# Editing a minibinder against peptide deformylase

The target is peptide deformylase from Streptosporangiales.

Target sequence: MREIRVIGDPVLRTPAEPVTEFDRELRRLIDEMFQAMYAVDGVGLAGPQIGVPRRLFVYDISGRKGHVVNPVLTVDDPEETIDQEGCLSVPDRDTRKPIYAAVARASGVTIEGLDRLQRPVRVKARGSLARCFQHETEHLDGKLYVDRLPRSEARKIMLKA

Starting binder sequence: MSVSLDGISKRERRRLRHIAQALWDLLDEVRQMQKSGKDSEEIREIKKALEALIKVLPPFIHL

This is the structural model for those sequences.
Amino acid sequence: MREIRVIGDPVLRTPAEPVTEFDRELRRLIDEMFQAMYAVDGVGLAGPQIGVPRRLFVYDISGRKGHVVNPVLTVDDPEETIDQEGCLSVPDRDTRKPIYAAVARASGVTIEGLDRLQRPVRVKARGSLARCFQHETEHLDGKLYVDRLPRSEARKIMLKA
Amino acid sequence: MSVSLDGISKRERRRLRHIAQALWDLLDEVRQMQKSGKDSEEIREIKKALEALIKVLPPFIHL
Repeated sequence: MREIRVIGDPVLRTPAEPVTEFDRELRRLIDEMFQAMYAVDGVGLAGPQIGVPRRLFVYDISGRKGHVVNPVLTVDDPEETIDQEGCLSVPDRDTRKPIYAAVARASGVTIEGLDRLQRPVRVKARGSLARCFQHETEHLDGKLYVDRLPRSEARKIMLKA
Repeated sequence: MSVSLDGISKRERRRLRHIAQALWDLLDEVRQMQKSGKDSEEIREIKKALEALIKVLPPFIHL
């Protein structure tokens, strides 16, 4: 099983590359990503989080399960909600559980991309699913949720991680 | 104040996760009602109650 990469690993800060081959290896990778996500009680996981610098993520949240390859996110409802958000790649050094913080995200988004068979994917989302899509898409751009926090809050998290 | 998860089973954690996700969905519905101009004192009180319930529950969004 692939290991979850944590803050400080360069792969988490490197923009991921598009997927160009929709082959058996891609399908195996997606299965491995679901397995890695479930092993740590995750509800979303991006390729960089397991050391794969490719533009894809998997999710299983709010009764909705899927994957998106080469995602493009559009903000439909820019009104922000501030809710608790944790990242598998930002664990507490002692408990190894994700560190949670209050993070502002857009209320509604649409994600578009491809599935493992190169078929079009389009999902309109609100609430926790919208938060998930924004979080996972940022991982593909080398961004972490701490980038959205005030400096004092981000520093506190860095000390715990 | 949130509920401690120490000592609860895997099945109990799953139930709490589903409850938390349902509360978030309801909160989004109430927010949409406010945006559509159906904001009232009752709607504001319902929103406040949902927010209080969500605050008691542990976070379940591991991304």

Every structure and outcome here is a computed prediction, and no binding has been measured.

## 1. Arg31Tyr

Binder Arg31, in helix 1, has no assignable contacts because the starting design cannot be placed reliably on the target. Is Arg31Tyr predicted to reinforce the interaction?

Result: No, it is predicted to undermine it. The variant also lacks a dependable placement, so contacts cannot explain the decline. The starting design remains the incumbent, the best so far.

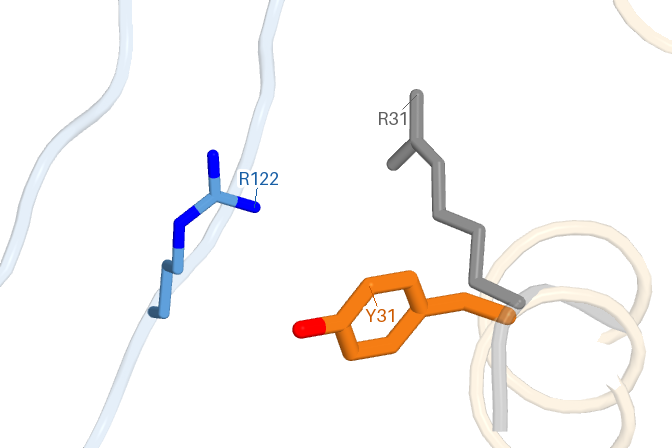
Arg31Tyr near target Arg122, with the old binder overlaid on the new pose, the old side chain gray, the new one orange and the target blue. Here and below, any dashes link polar atoms that lie close in one sampled model; the text goes by what most predictions agree on, which may be fewer bonds.

## 2. Leu63Tyr

Leu63 ends the binder's C-terminal loop and likewise has no defined partners. Does the Leu63Tyr variant show enhanced predicted affinity over the incumbent?

Result: Yes, predicted affinity is enhanced, and the edit is kept. Tyr63 nestles against target Val43, Glu85, Cys132 and His135, while its backbone hydrogen-bonds to target Gln49 and the backbones of Gly86 and Leu88. The aromatic ring probably fills this pocket better than leucine, anchoring the binder.

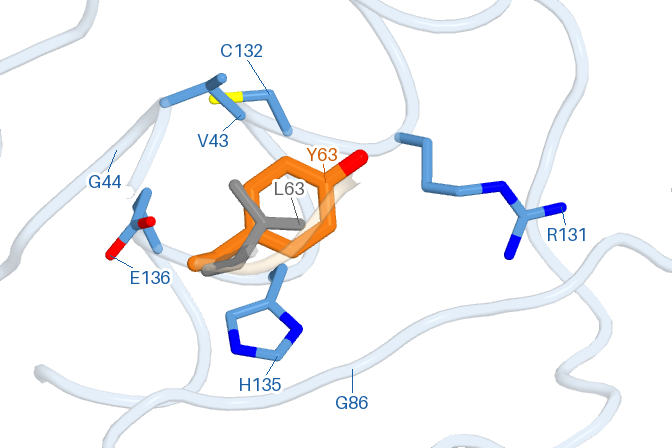
Leu63Tyr among target Val43, Gly86, Cys132 and His135.

## 3. Arg17Trp

Binder Arg17, in helix 1, rests against target Asp41 and forms a salt bridge with it. If Arg17Trp is made, does modelled binding suffer?

Result: No, it is predicted to hold steady, and the incumbent stays. Trp17 touches target Asp41, Val43 and Asp60 and hydrogen-bonds to the Asp41 backbone. Binder Arg13 takes over the salt bridge, which may offset the lost charge.

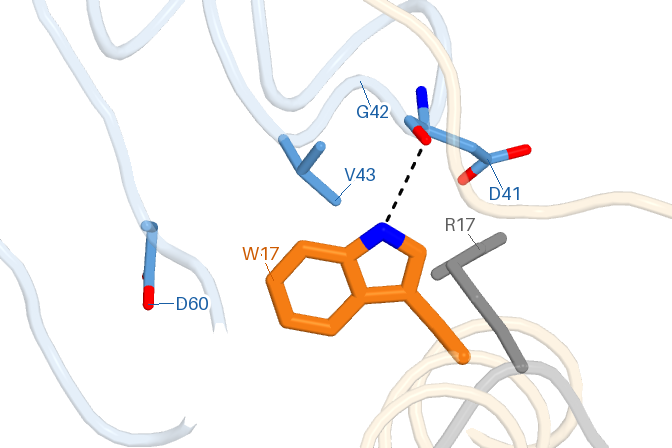
Arg17Trp beside target Asp41, Val43 and Asp60.

## 4. His62Val

Binder His62, in the terminal loop, touches target Asp41, Gly86, Leu88, Pro98 and Tyr100. It hydrogen-bonds to target Tyr100 and the backbones of Val40, Asp41 and Val43. Is His62Val expected to mature affinity?

Result: No, computed affinity stays flat, and the edit is set aside. Val62 keeps the backbone bond to target Val43 and contacts Gly86, Cys87, Leu88 and Pro98. Nonpolar packing plausibly compensates for the missing hydrogen bonds.

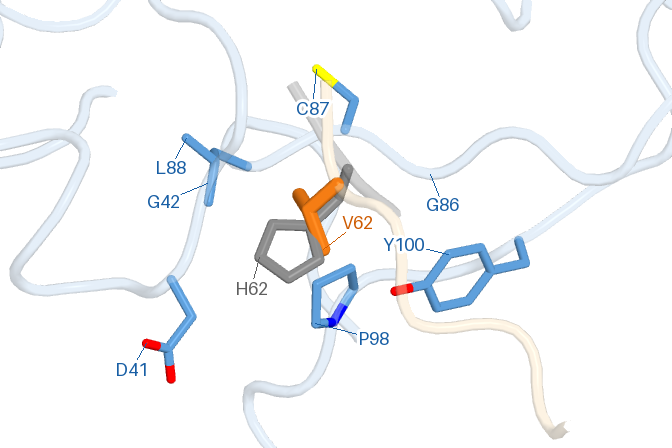
His62Val with target Asp41, Cys87, Leu88, Pro98 and Tyr100.

## 5. Arg17Pro

The incumbent's helix 1 still pairs Arg17 with target Asp41. Is the binder predicted to bind better with Arg17Pro?

Result: No, predicted binding is worse, so arginine stays. The variant has no trustworthy position on the target. Since tryptophan is tolerated here, the likely problem is proline itself, which lacks the backbone NH that holds a helix together.

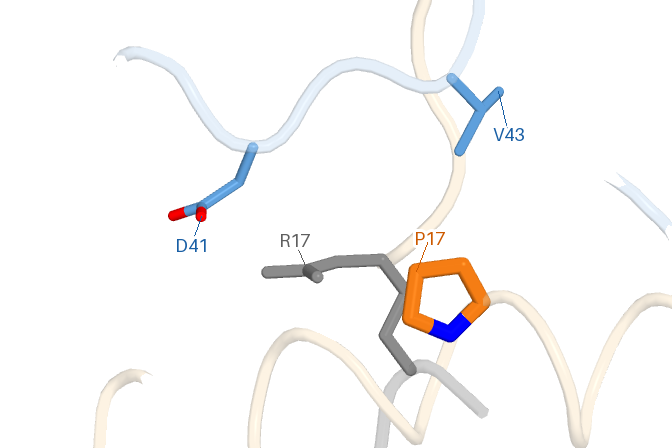
Arg17Pro near target Asp41 and Val43.

## 6. Pro58Ile

Binder Pro58, in helix 2, makes no consistent contact with the target. Is the modelled interaction reinforced by Pro58Ile?

Result: Yes, it is predicted to be greatly reinforced, and this variant becomes the incumbent. Ile58 lies against target Gln84 and Tyr100. Binder Arg13 gains a salt bridge to target Asp41, and binder Arg17 and Trp24 reach target Val43 and Ser128, respectively. The larger hydrophobic side chain probably supplies missing packing and helps seat the whole binder.

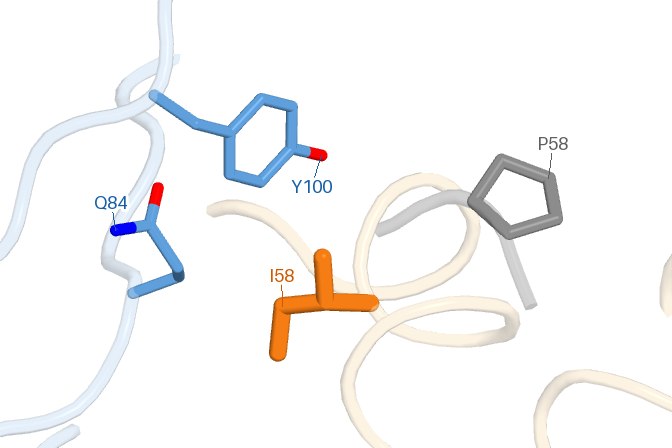
Pro58Ile beside target Gln84 and Tyr100, with the old binder overlaid on the new pose.

## 7. Tyr63Ser

The binder's terminal Tyr63 occupies the pocket of target Val43, Glu85, Cys132 and His135. Does the Tyr63Ser variant show enhanced computed affinity?

Result: No, computed affinity is sharply diminished, and tyrosine stays. The binder can no longer be placed with confidence. Serine could offer the same backbone hydrogen bonds, so the anchor seems to depend on side-chain bulk.

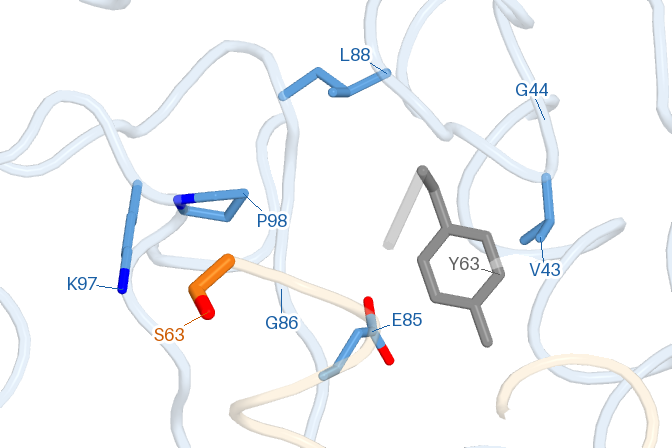
Tyr63Ser overlaid on the earlier design's pose, near target Val43, Glu85, Gly86 and Leu88.

## 8. Phe60His

Binder Phe60, in helix 2, only grazes target Asp41 and Tyr100. Is binding expected to suffer with Phe60His?

Result: Yes, predicted binding suffers, and the edit is dropped. His60 is just as peripheral, though binder Asp25 loses its hydrogen bond to target Ser128. Local contacts do not explain the decline; phenylalanine may support the binder's own structure.

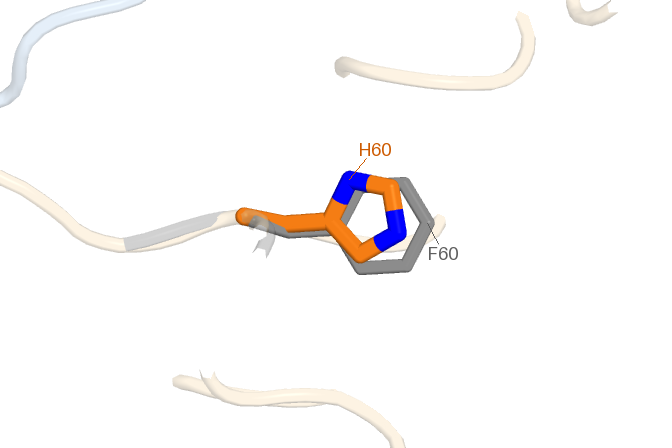
Phe60His, with no target residue near enough to draw.

## 9. Pro59Leu

The backbone of binder Pro59, in helix 2, hydrogen-bonds to target Tyr100. Is Pro59Leu predicted to be an affinity-maturing edit?

Result: No, it severely erodes predicted affinity, so proline stays. Leu59 loses the hydrogen bond and merely brushes target Tyr100. Proline's rigid ring may hold the backbone in a shape that makes this bond and guides the terminal loop into place.

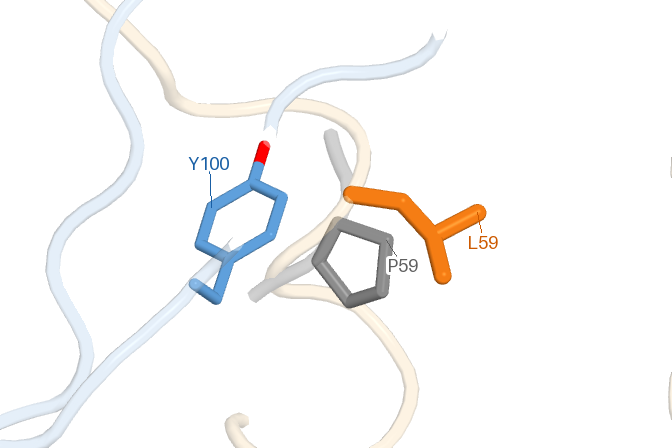
Pro59Leu beside target Tyr100.

## 10. Phe60Trp

Binder Phe60 still has only glancing contact with target Asp41 and Tyr100. Is modelled binding better with Phe60Trp?

Result: No, it is predicted to be worse, and the incumbent stands. The larger ring adds no real target contact. Binder His62 gains contact with target Gly86 and Tyr100, while binder Arg17 loses target Val43. These shifts give no clear cause, but both a more polar and a bulkier ring fare worse, suggesting that phenylalanine suits the local fold.

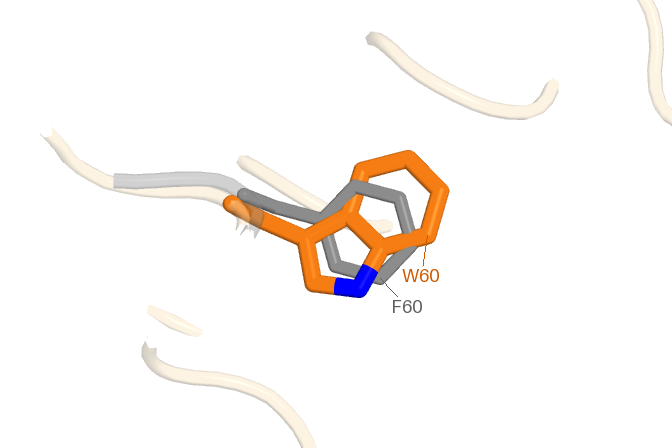
Phe60Trp, with no target residue within drawing range.

## 11. Tyr63Phe

Binder Tyr63 holds its hydroxyl-bearing ring among target Val43, Glu85, Cys132 and His135. Is Tyr63Phe expected to reinforce the interaction?

Result: No, the predicted interaction is left about as it is, and tyrosine is retained. Phe63 keeps those partners and the backbone bonds to target Gly86 and Leu88, and adds target Arg131. Binder Arg13 loses its salt bridge to target Asp41. The ring appears to matter more than the hydroxyl.

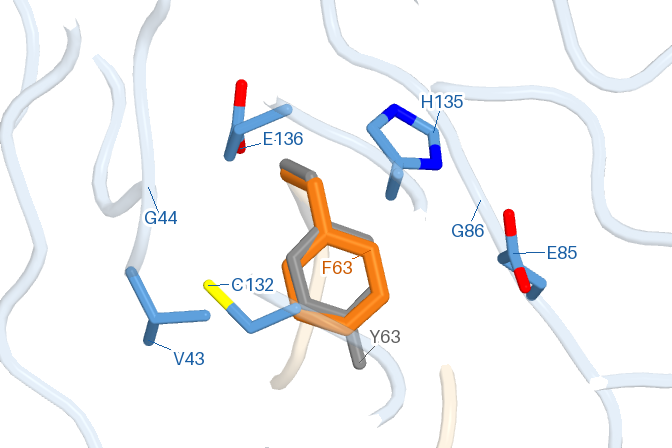
Tyr63Phe among target Val43, Glu85, Cys132 and His135.

## 12. Gln21Thr

Binder Gln21, in helix 1, touches target Ile61 and Ser62 and hydrogen-bonds to the latter's backbone. Does the Gln21Thr variant show enhanced modelled affinity over the incumbent?

Result: Yes, modelled affinity is enhanced, and the edit carries forward. Thr21 touches only target Ile61, but binder Lys10 gains a salt bridge to target Asp41 and a hydrogen bond to the target's Tyr38 backbone. Target Arg126 gains contact with binder Asp28 and loses a hydrogen bond to binder Gln32. A shorter, branched side chain may let the helix settle more favorably.

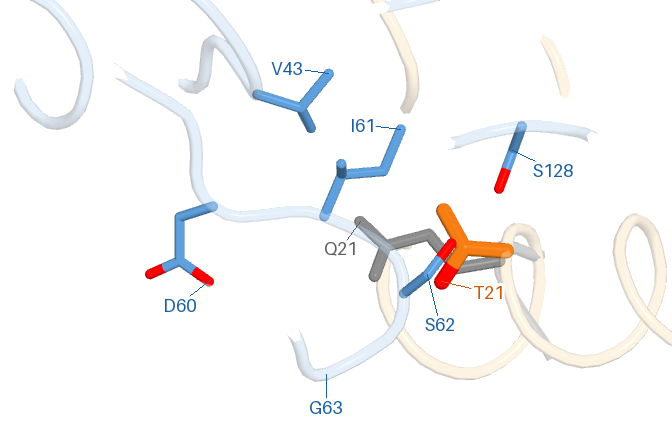
Gln21Thr near target Ile61, Ser62 and Ser128.

## 13. Thr21Ser + Lys35Arg + His62Pro + Tyr63Leu

In binder helix 1, Thr21 touches target Ile61, and Lys35 forms salt bridges with target Asp77 and Glu79. In the binder's loop, His62 hydrogen-bonds to target Val40, Asp41, Val43 and Tyr100, and Tyr63 fills its pocket. If Thr21Ser + Lys35Arg + His62Pro + Tyr63Leu is made, does predicted binding suffer?

Result: Yes, predicted binding suffers badly, and the combination is discarded. Binder Ser21 shifts to target Ser62, and binder Arg35 keeps only the salt bridge to target Asp77. Of its position's hydrogen bonds, binder Pro62 retains only that to target Val43. Binder Leu63 loses contact with target Val43 and the backbone bond to Leu88. Losing the aromatic anchor is a plausible cause, but the edits' effects cannot be separated here.

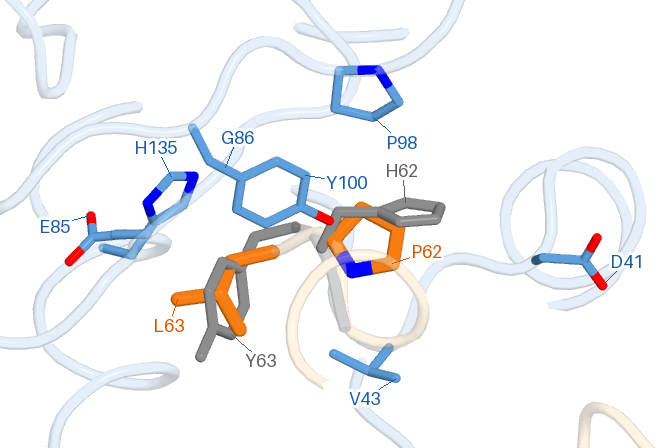
His62Pro + Tyr63Leu with target Asp41, Val43, Glu85, Pro98 and His135.

## 14. Tyr63Phe

In the incumbent, which now carries Thr21, Tyr63 still contacts target Val43, Glu85, Cys132 and His135. Is Tyr63Phe expected to mature affinity in this setting?

Result: No, predicted affinity again stays flat, and tyrosine remains. Phe63 preserves the pocket contacts and backbone bonds and adds target Arg131, supporting the inference that either ring serves.

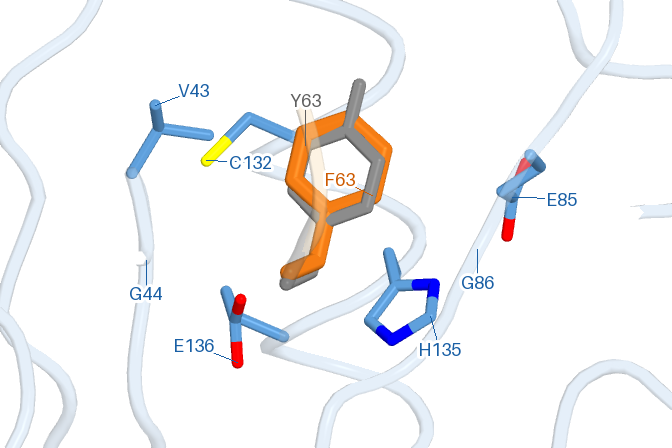
Tyr63Phe surrounded by target Val43, Glu85, Gly86, Cys132 and His135.

## 15. Lys35Arg

Binder Lys35, in helix 1, pairs with the acidic target residues Asp77 and Glu79. Is the binder predicted to bind better with Lys35Arg alone?

Result: Yes, predicted binding is better, and the edit is kept. Arg35 forms a salt bridge with target Asp77 and leans on Glu79, although it loses the bridge to Glu79 and sits near the positive target Arg126. Arginine's broad charged group may suit this patch, but the contacts do not clearly explain the gain.

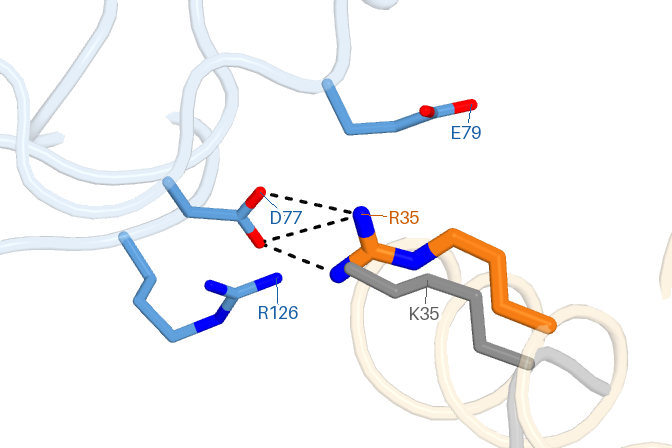
Lys35Arg with target Asp77, Glu79 and Arg126.

## 16. Ala20Gly + Trp24Met + Val56Ile + His62Val

Binder Ala20 in helix 1 and Val56 in helix 2 have no persistent target partners. Binder Trp24, in helix 1, touches target Asp83, Ser128 and Arg131, while the loop's His62 lies against target Asp41, Leu88 and Pro98 with its hydrogen bonds intact. Is Ala20Gly + Trp24Met + Val56Ile + His62Val predicted to reinforce the interaction?

Result: Yes, the predicted interaction is reinforced, and all four edits are kept. Binder Gly20 and Ile56 still lack lasting contacts, and Met24 touches only target Ser128. Binder Val62 meets target Cys87, Leu88 and Pro98 and keeps the backbone bond to Val43. Binder Arg17 gains target Val43 and a hydrogen bond to the Asp41 backbone, and binder His18 reaches target Ser62. Helix 1 may sit better, but no single edit can be credited; His62Val alone is neutral in variant 4.

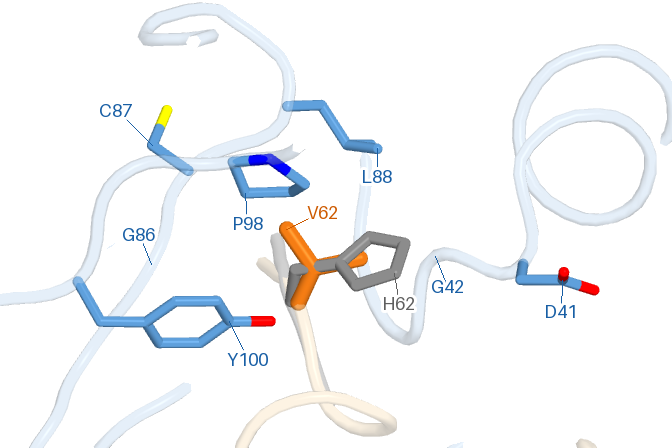
His62Val among target Asp41, Cys87, Leu88 and Pro98.

## The best design

Variant 16 is the best overall, with far better predicted binding than the start and a confidently modelled interface. It carries Ala20Gly + Gln21Thr + Trp24Met + Lys35Arg + Val56Ile + Pro58Ile + His62Val + Leu63Tyr.

Final binder sequence: MSVSLDGISKRERRRLRHIGTALMDLLDEVRQMQRSGKDSEEIREIKKALEALIKILIPFIVY

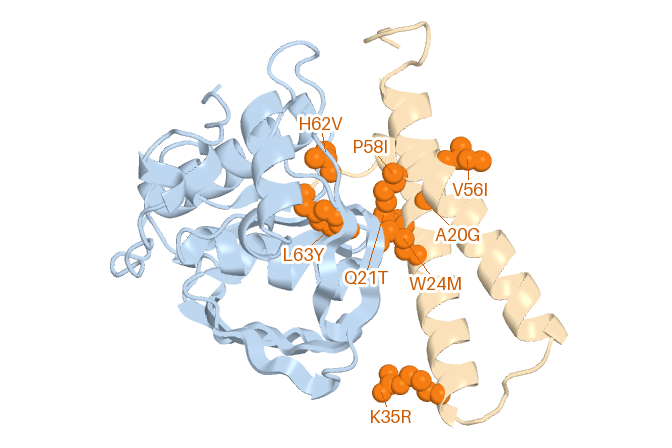
The whole final complex, with the target pale blue, the binder pale orange and side chains that differ from the start as orange spheres.

## What this target wants from a binder

The predictions favor an aromatic anchor, tyrosine or phenylalanine, at binder position 63, set among target Val43, Glu85, Cys132 and His135 with its backbone bonded to Gly86 and Leu88. Binder position 62 accepts histidine or valine, both pairing with the backbone of target Val43. Just upstream, the predictions favor hydrophobic Ile58 against target Gln84 and Tyr100, followed by binder Pro59 and Phe60, which probably shape the approach to the pocket.

Along helix 1, the favored design matches charges. Binder Lys10, Arg13 and Arg17 surround target Asp41, though tryptophan is tolerated at position 17. Binder Asp25 and Asp28 meet target Arg64 and Arg126, and binder Arg31 and Arg35 meet target Asp83 and Asp77. A compact threonine suits binder position 21.

In the binder, the predictions argue against proline at position 17, leucine at 59, histidine or tryptophan at 60, and serine or leucine in place of the ring at 63. Tyrosine at 31 is also disfavored, though it is tried only in a design with no reliable placement.